# Varying a nanobody against a bacterial DUF4065 protein

The target is a DUF4065 domain-containing protein from bacteria, or possibly one domain of it: MFTFNIDKLIHSVIFFVNQTAPDRLGKVKLMKLLYYSDFWHMRDYGRPIIGDTYCKLENGPVPFFTLNLISEAETCVNDQPDEEDLADTNTYVQKLKEAIGISLENYYGKKKLKFNPRIEFDSKIFSKSDLTIMKKVADEFYHDNGKEISEKTHKERGWELSELFGSIDYRYALDPDSIDYFNYWEKTLESFRTLLISSKTKESFA

The starting nanobody, numbered sequentially along its chain: QVQLVESGGGLVQVGGSLRLSCVVSGSDFMMYTVGWYRQAPGKRREMVADILVFGRTKYAGSVKGRFTISRDNAKKTSYLQMNNVKPEDTGVYYCRLRDDDQYWGQGTQVTVSS

Computed backbone of the complex, before any changes:
């Protein structure tokens, strides 16, 4: 449906690192900020920003490709990889690591994952509407920790209506009237398919 | 709040098999890379196997072809199937999750007897 944009992902992370309350940005909060960015932009402008695929988990929606990329990058940082592991690294993982340092840092006696930009935010890759939505998301959730923002996502229509461990359809971000239009078109197409099948059956008997 | 409990360790003969389990509570298990590590007496803790969020696996060279990591997201459990065990596989086996607060289990002892 939509194409994942690695450059927009990278610079969205850099944006949110610079635009959330100090010590509030970890892996969980980042996942939810990306969700709100893509779904609020879909709601307001009819397309996502990054275009990730979102999965329903117990504690809210998570971006499928971003989660996998961060997981790969974390493994490389925390393990002592050999040359074979480095050679098997996805190009997107390499791109992410070159742009954003990922480290485990001590925070009040516990280790916490931290994202450290290695490059400057590049606003030119985003449209004006992308930047507007990203700013709204950052401001809305500035003070939330991962638990607080996760609980807020439980009220999201797409999360509520999706199957656990399934993908969340971007169309759930849209106005219900827009969904009715899509349902009408699909119903019309299904009726057309039925007429084609019936026509072929009559032709066969003729 | 996140808790990891390993089980399935014990005494096993050289060439034998053993299955370790790691049960996780208090988290969204599916969000984690799950790793198994081991530590022999007097040695550093070393990676044995990882299973990433969507199923990609990685193995230490010393266990490739003999060990298999898997996960069951519904049971919030990771398994380490150890086949054709060797004396050098003796050690305490730990599971690990990646999150904002990194957690390790308490470990389960595996002893390979000749």
């Amino acid at each position: 449906m939509f194409t994942f944009n690695i450059d927009k992902l990278i610079h969205s992370v850099i944006f949110f690192v610079n635009q959330t309350a100090p010590d509030r940005l970890g892996k969980v909060k980042l996942m939810k900020l990306l969700y709100y960015s893509d779904f609020w932009h879909m709601r307001d402008y009819g397309r996502p920003i990054i275009g990730d695929t979102y999965c329903k988990l117990e504690n809210g929606p998570v971006p499928f490709f971003t989660l996998n990329l961060i997981s790969e990058a974390e493994t490389c940082v925390n393990d002592q990889p050999d040359e074979e592991d480095l050679a098997d690294t996805n190009t997107y993982v390499q791109k992410l690591k070159e742009a954003i340092g990922i480290s485990l840092e001590n925070y009040y006696g516990k280790k916490k994952l931290k994202f450290n930009p290695r490059i400057e935010f590049d606003s030119k890759i985003f449209s004006k509407s992308d930047l507007t939505i990203m700013k709204k998301v950052a401001d809305e959730f500035y003070h939330d920790n991962g638990k607080e923002i996760s609980e807020k996502t439980h009220k999201e229509r797409g999360w509520e209506l999706s199957e656990l461990f399934g993908s969340i359809d971007y169309r759930y971000a849209l106005d219900p009237d827009s969904i009715d239009y899509f349902n009408y078109w699909e119903k019309t197409l299904e009726s057309f398919r039925t007429l084609l099948i019936s026509s072929k059956t009559k032709e066969s008997f003729a | 709040q996140v808790q990891l409990v390993e089980s399935g360790g014990g005494l096993v003969q050289v060439g034998g098999s053993l299955r370790l389990s790691c049960v996780v509570s208090g988290s969204d298990f599916m969000m984690y890379t799950v790793g198994w590590y081991r530590q022999a007496p007097g040695k550093r803790r070393e990676m044995v196997a990882d299973i990433l969020v969507f199923g990609r696996t990685k193995y230490a060279g010393s266990v490739k072809g003999r060990f298999t990591i898997s996960r069951d997201n519904a049971k919030k459990t990771s398994y380490l199937q150890m086949n054709n065990v060797k004396p050098e596989d003796t050690g305490v086996y730990y599971c690990r999750l990646r999150d904002d607060d990194q957690y390790w289990g308490q470990g389960t002892q595996v002893t390979v007897s000749s």

All structures and effects on binding described here come from computation, not from experiment.

## 1. D28E/F54W/K58R

With D28E/F54W/K58R, the modelled interface deteriorated relative to the starting design, which remained the reference. In CDR1, D28 had lain against the target's L57–N59 loop. The longer glutamate kept the hydrogen bonds to that loop's backbone but lost the one to the N59 side chain. In CDR2, tryptophan met the same target residues as F54, F64 and N68, while R58 gave up the lysine's salt bridge to target E72. Either lost bond could have contributed.

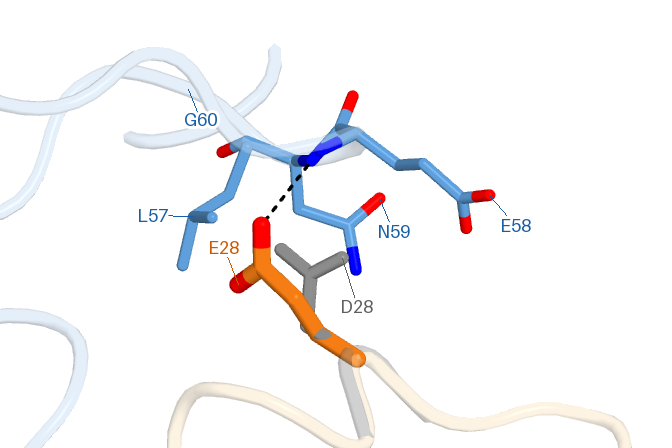
D28E beside target L57, E58 and N59, with the old side chain gray, the new one orange and the target's residues blue. Throughout, dashed lines are the polar contacts of just the one model drawn; the text goes by what most predictions agree on, which may be fewer bonds.

## 2. D28S/L52I/D100W

D28S/L52I/D100W was predicted to be severely damaging. The variant could not be placed reliably, so only the old contacts offer clues. Serine shortened the side chain at 28, and isoleucine added a branch near the backbone where CDR2 met target E72. In CDR3, tryptophan replaced an aspartate that had hydrogen-bonded to the backbone of target K27, a bond its ring could not accept.

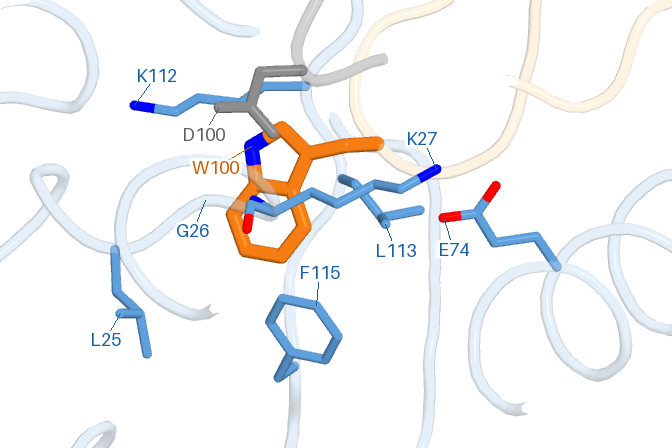
D100W near target G26, K27 and K112, with the variant laid onto the earlier design's pose.

## 3. M31R/F54D/R96L

The combination M31R/F54D/R96L was expected to hurt, and its position on the target was uncertain. The binder's M31 had nestled among target K27, V28, M31, V62 and L67, a largely nonpolar patch that would plausibly resist arginine's charge. F54D also removed an aromatic contact from CDR2, whereas R96 in CDR3 had only grazed the target.

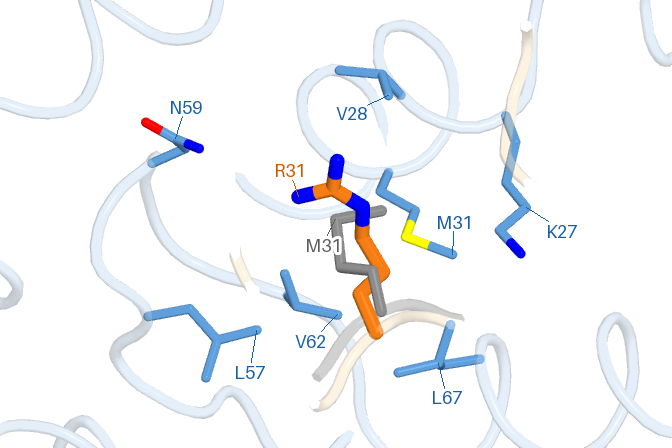
M31R among target K27, V28, M31, V62 and L67.

## 4. D28Q/L52P/F54Y

The modelled interface deteriorated sharply with D28Q/L52P/F54Y, and no dependable pose emerged. Glutamine made position 28 longer and neutral, while tyrosine added a hydroxyl to the ring beside target F64 and N68. Proline at 52 removed a backbone NH and may have distorted CDR2.

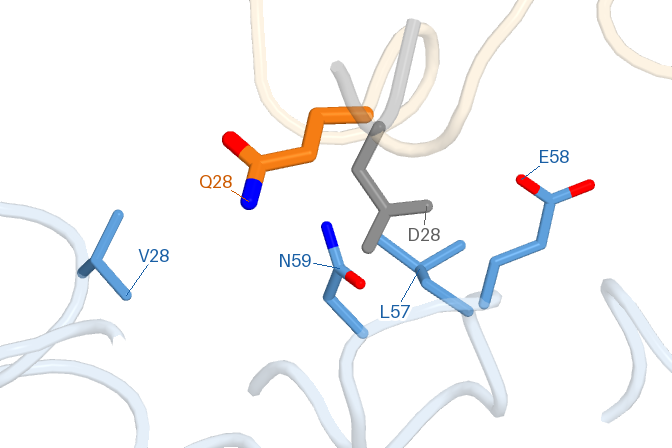
D28Q near target L57, E58 and N59.

## 5. D28L/R96Q

D28L/R96Q was expected to hurt badly. Without a trustworthy pose, the cause can only be inferred. The binder's R96 had little direct contact to lose, but leucine at 28 could form none of the aspartate's side-chain hydrogen bonds to target E58 and N59. Those bonds may have outweighed the repulsion between D28 and E58.

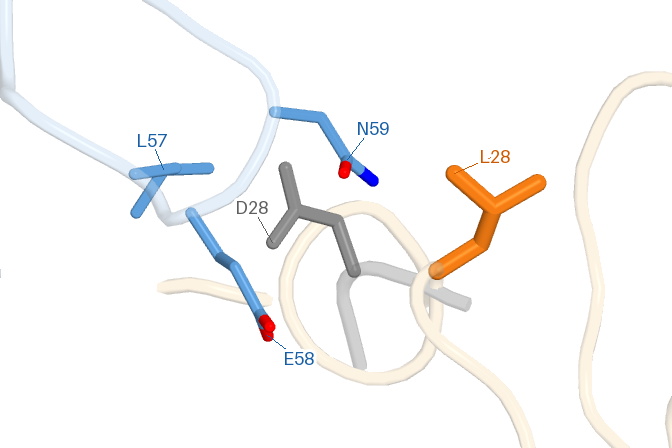
D28L next to target L57, E58 and N59.

## 6. T33N/V53L

T33N/V53L was predicted to be tolerated, with essentially no change, so the starting design stayed the reference. In CDR1, T33 had hydrogen-bonded to target S71; asparagine kept that partner and also bonded to its backbone and to E74. In CDR2, L53 retained the valine's contact with target L67 and reached S71 too. The contacts do not explain why these additions brought no net gain.

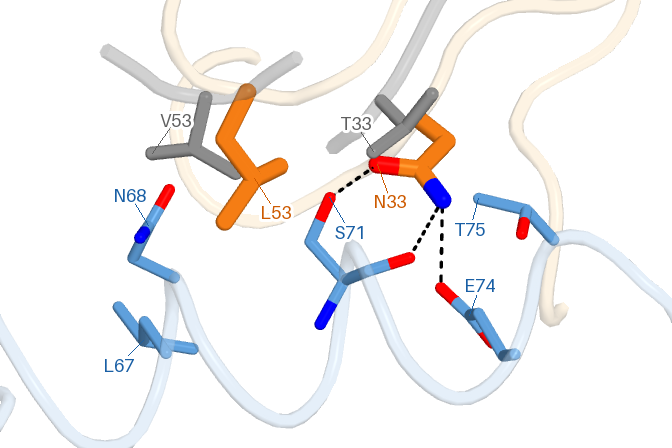
V53L and T33N with target L67, N68, S71 and E74.

## 7. D28Q/L52F

For D28Q/L52F, the prediction was heavy damage, with no well-defined binding position. Phenylalanine may have been too bulky where the binder's L52 had rested on target E72. Still, every substitution of D28 so far had belonged to a poorer variant, making the lost aspartate a recurring suspect.

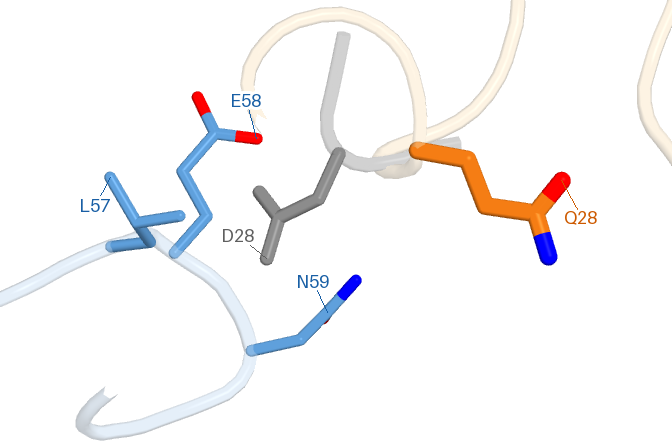
D28Q by target L57, E58 and N59, with the variant overlaid on the earlier design's pose.

## 8. M30A/R98K/D101E

M30A/R98K/D101E was predicted to be advantageous and became the new reference. In CDR3, D101 had merely touched target K110, whereas the longer glutamate formed a salt bridge with it. K98 stayed against target N78 but lost the arginine's hydrogen bond there and its salt bridge to E74. In CDR1, alanine kept the methionine's contact with target L57 and let go of F165.

Elsewhere, the binder's Y32 settled against target K27, and its R56 paired with target D88. The new charge pairs are a plausible source of the gain, though no substitution was tested alone.

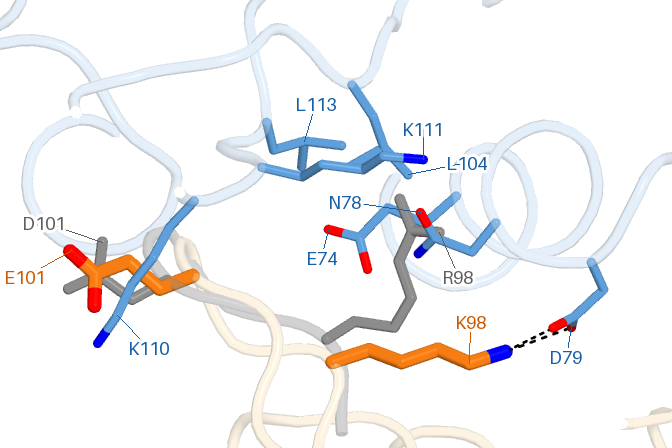
R98K and D101E with target E74, N78, D79 and K110.

## 9. D28A/T33R/E101L

Against the new reference, D28A/T33R/E101L was expected to hurt greatly, and its placement was unreliable. Alanine could not supply D28's hydrogen bond to the backbone of target N59, and leucine could not keep E101's salt bridge with target K110. Arginine at 33 also put a long, charged side chain where threonine had just brushed target S71.

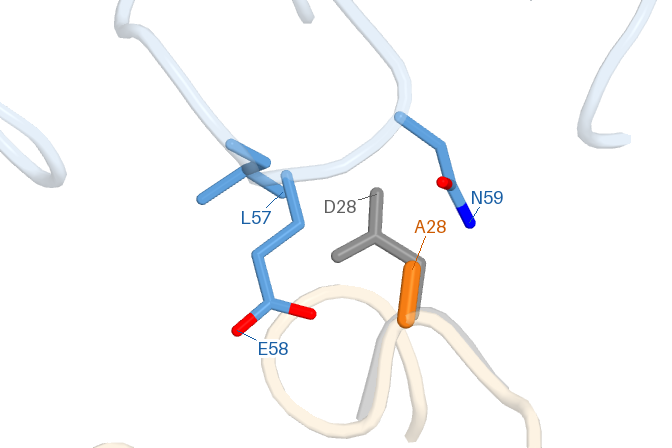
D28A near target L57, E58 and N59, with the variant superimposed on the earlier design's pose.

## 10. A30I/Q102E

A30I/Q102E made the modelled interface deteriorate. Isoleucine restored the contact between CDR1 and target F165, so touching that ring was evidently no guarantee of improvement. In CDR3, E102 gained a backbone hydrogen bond with target K111 but lost the glutamine's packing on L104. The binder's F54 also slipped off target L67, and these losses may have outweighed the gains.

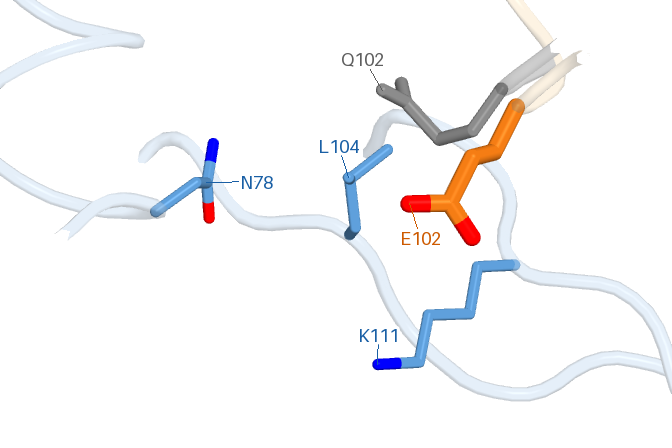
Q102E alongside target N78, L104 and K111.

## 11. Y32R/L52M

The pair Y32R/L52M was predicted to be damaging. In CDR1, the tyrosine had lain against target K27, but arginine found no lasting partner, perhaps because it shares the lysine's positive charge. Methionine at 52 covered target S71 and E72 much as leucine had. Nearby, however, the binder's R56 lost its salt bridge to target D88.

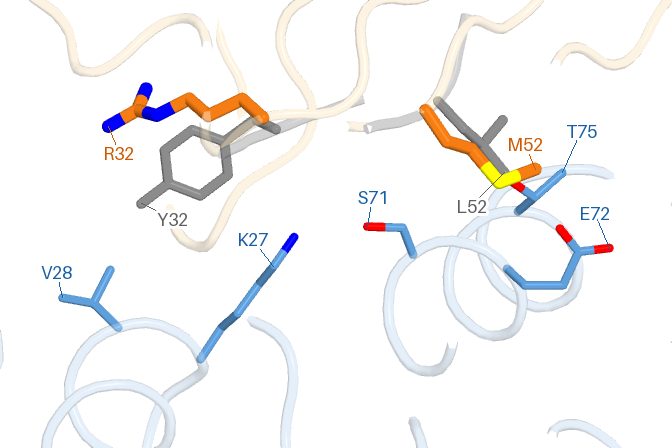
L52M and Y32R with target K27, S71 and E72.

## 12. A30N/R96M

A30N/R96M was also expected to hurt. Asparagine reached target F165 as well as L57, but the binder's neighbouring D28 lost its grip on L57 and the N59 backbone. As with A30I, enlarging position 30 coincided with a setback, possibly by shifting CDR1. M96 made no stable contact and removed a positive charge near target D79.

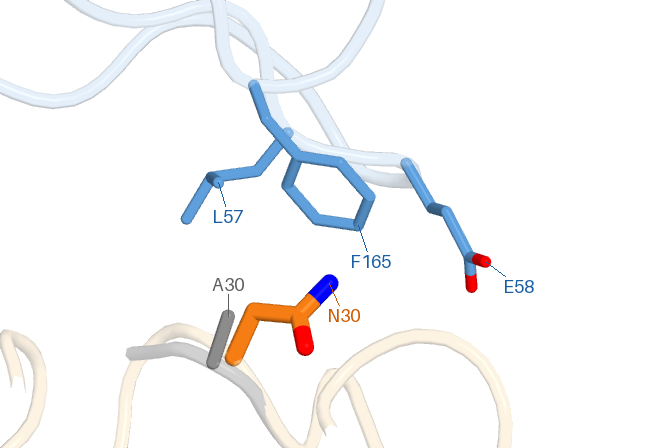
A30N beside target L57, E58 and F165.

## 13. R56Y/D100I

Severe damage was predicted for R56Y/D100I, which yielded no convincing pose. Both substitutions removed charged groups that had specific partners. In CDR2, R56 had formed salt bridges with target E72 and D88; in CDR3, D100 had hydrogen-bonded to the backbone of target K27 and V28. Tyrosine lacks the charge for the first role, and isoleucine the polar atoms for the second.

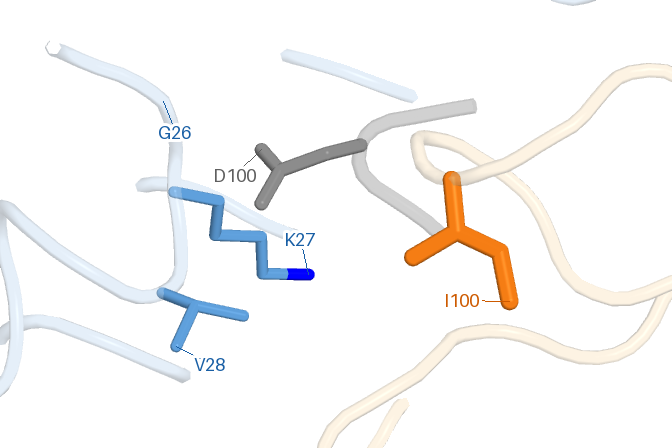
D100I near target G26, K27 and V28, with the variant placed on the earlier design's pose.

## 14. F54E/R56K/R96K

F54E/R56K/R96K left the modelled interface about level, and variant 8 remained the reference. K56 preserved the arginine's salt bridges to target E72 and D88, and K96 made a new one with D79. E54 traded aromatic packing on target F64 and L67 for a backbone hydrogen bond to N68, but brought its negative charge close to E72. The binder's K58 also lost its bridge to E72, so gains and losses may have cancelled.

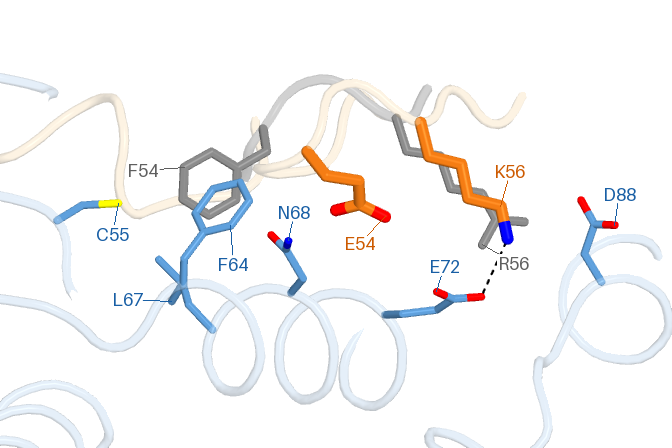
F54E and R56K with target F64, L67, N68, E72 and D88.

## 15. F54S/T57A/D99E

The modelled interface improved with F54S/T57A/D99E, which took over as the reference. Like E54, S54 left target F64 and L67 and hydrogen-bonded to N68 through its backbone, but it placed no negative charge near E72. That is an appealing explanation, since neither 57 in CDR2 nor 99 in CDR3 touched the target consistently, before or after. Either could still have helped indirectly by shaping its loop.

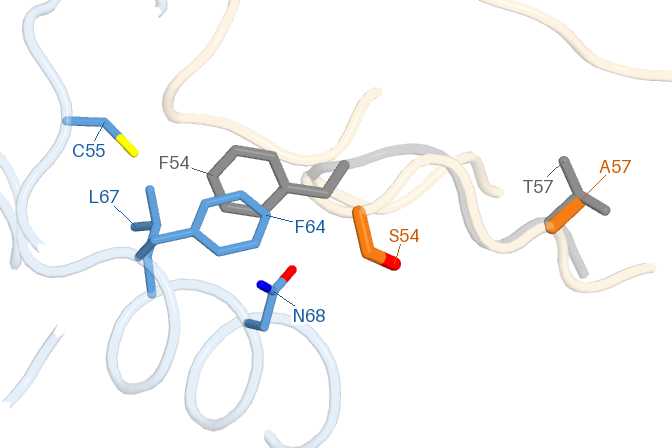
F54S and T57A near target F64, L67 and N68.

## 16. T33I/V53T

T33I/V53T was expected to help and was carried forward as the reference. Where T33 had only skimmed target S71, isoleucine packed against both S71 and E74. Threonine at 53, similar in shape to valine, kept the contact with target L67 and added hydrogen bonds to N68 and S71. Its methyl and hydroxyl groups seem well matched to this partly nonpolar, partly polar helix face, though the credit belongs to the pair.

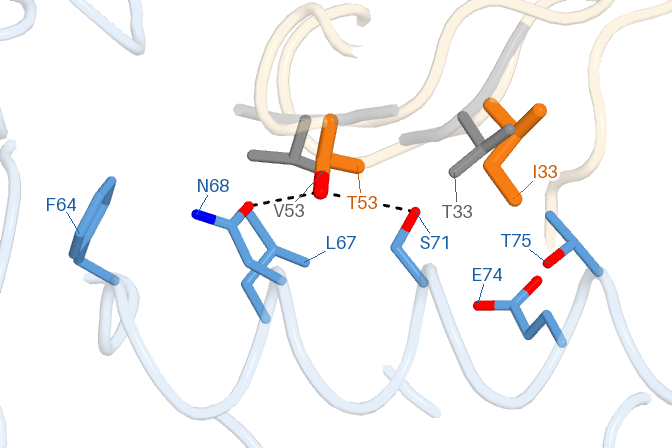
V53T and T33I against target L67, N68, S71 and E74.

## 17. D28N/D50E/T53L

With D28N/D50E/T53L, the modelled interface deteriorated steeply. N28 still touched target N59 but lost the aspartate's hydrogen bond to its backbone and the packing on L57. L53 gave up the threonine's bonds to target N68 and S71, and the adjacent S54 came away from N68. In CDR2, E50 no longer sat by the like-charged target D79, but scarcely reached T75. Leucine at 53 had been tolerated in variant 6, where it replaced valine and there was no hydroxyl to lose.

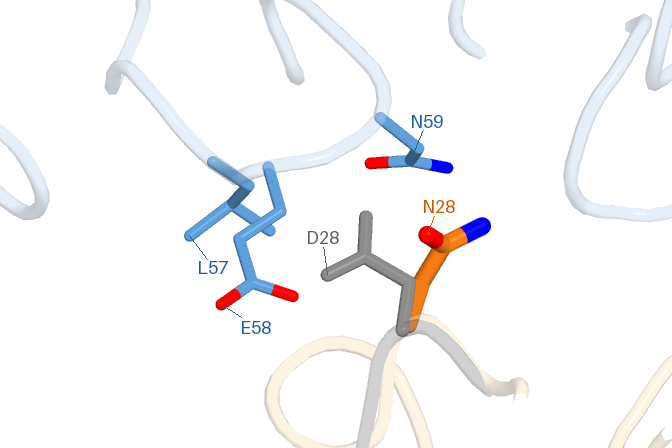
D28N beside target L57, E58 and N59.

## 18. D28Q/I33H/T53N

D28Q/I33H/T53N was predicted to be highly damaging, with no credible pose. It replaced the binder's D28 at the target loop along with both I33 and T53 at the helix around target S71. Histidine and asparagine can form hydrogen bonds, but may have fitted less well than the branched side chains they replaced.

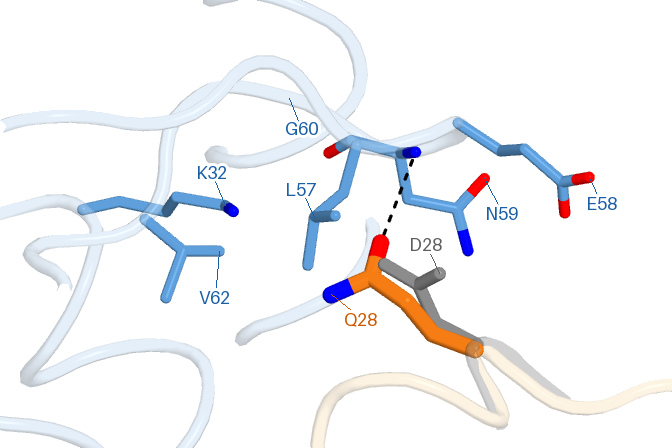
D28Q near target L57, E58, N59 and V62.

## The best design

Variant 16 was the best overall, with a confidently modelled interface and a large predicted improvement over the start. It carried M30A/T33I/V53T/F54S/T57A/R98K/D99E/D101E.

Its sequence: QVQLVESGGGLVQVGGSLRLSCVVSGSDFAMYIVGWYRQAPGKRREMVADILTSGRAKYAGSVKGRFTISRDNAKKTSYLQMNNVKPEDTGVYYCRLKEDEQYWGQGTQVTVSS

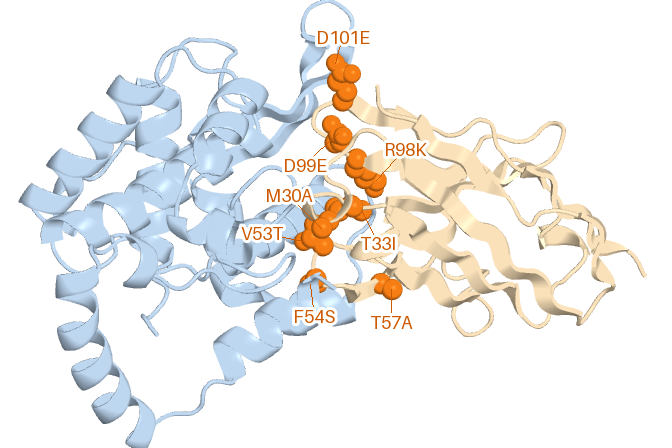
The final complex, with the target pale blue, the binder pale orange and side chains that differ from the start as orange spheres.

## What this target wants from a binder

In CDR1, the predictions favor aspartate at 28, hydrogen-bonded to the backbone of target N59. Every variant that replaced it fared worse, although each carried other substitutions too. They also favor a small residue at 30, methionine at 31 against target V28 and V62, and tyrosine at 32 against target K27.

Along the target helix from L67 to T75, the preferred combination is isoleucine at 33, leucine at 52, threonine at 53 and serine at 54. This pairs compact packing with hydrogen bonds to target N68 and S71; an aromatic ring at 54 appears dispensable.

Around these contacts, the models favor complementary charges: binder R56 with target E72, K58 with D85, K98 with D79 and E101 with K110. The binder's framework lysines, K64 and K76, pair with target E84 and E58. Aspartate at 100 holds CDR3 against the backbone of target K27.

The predictions argue against arginine at 31–33, larger side chains at 30, and hydrophobic replacements for D100, E101 or R56. Because substitutions always came in groups, these are patterns across variants, not isolated effects.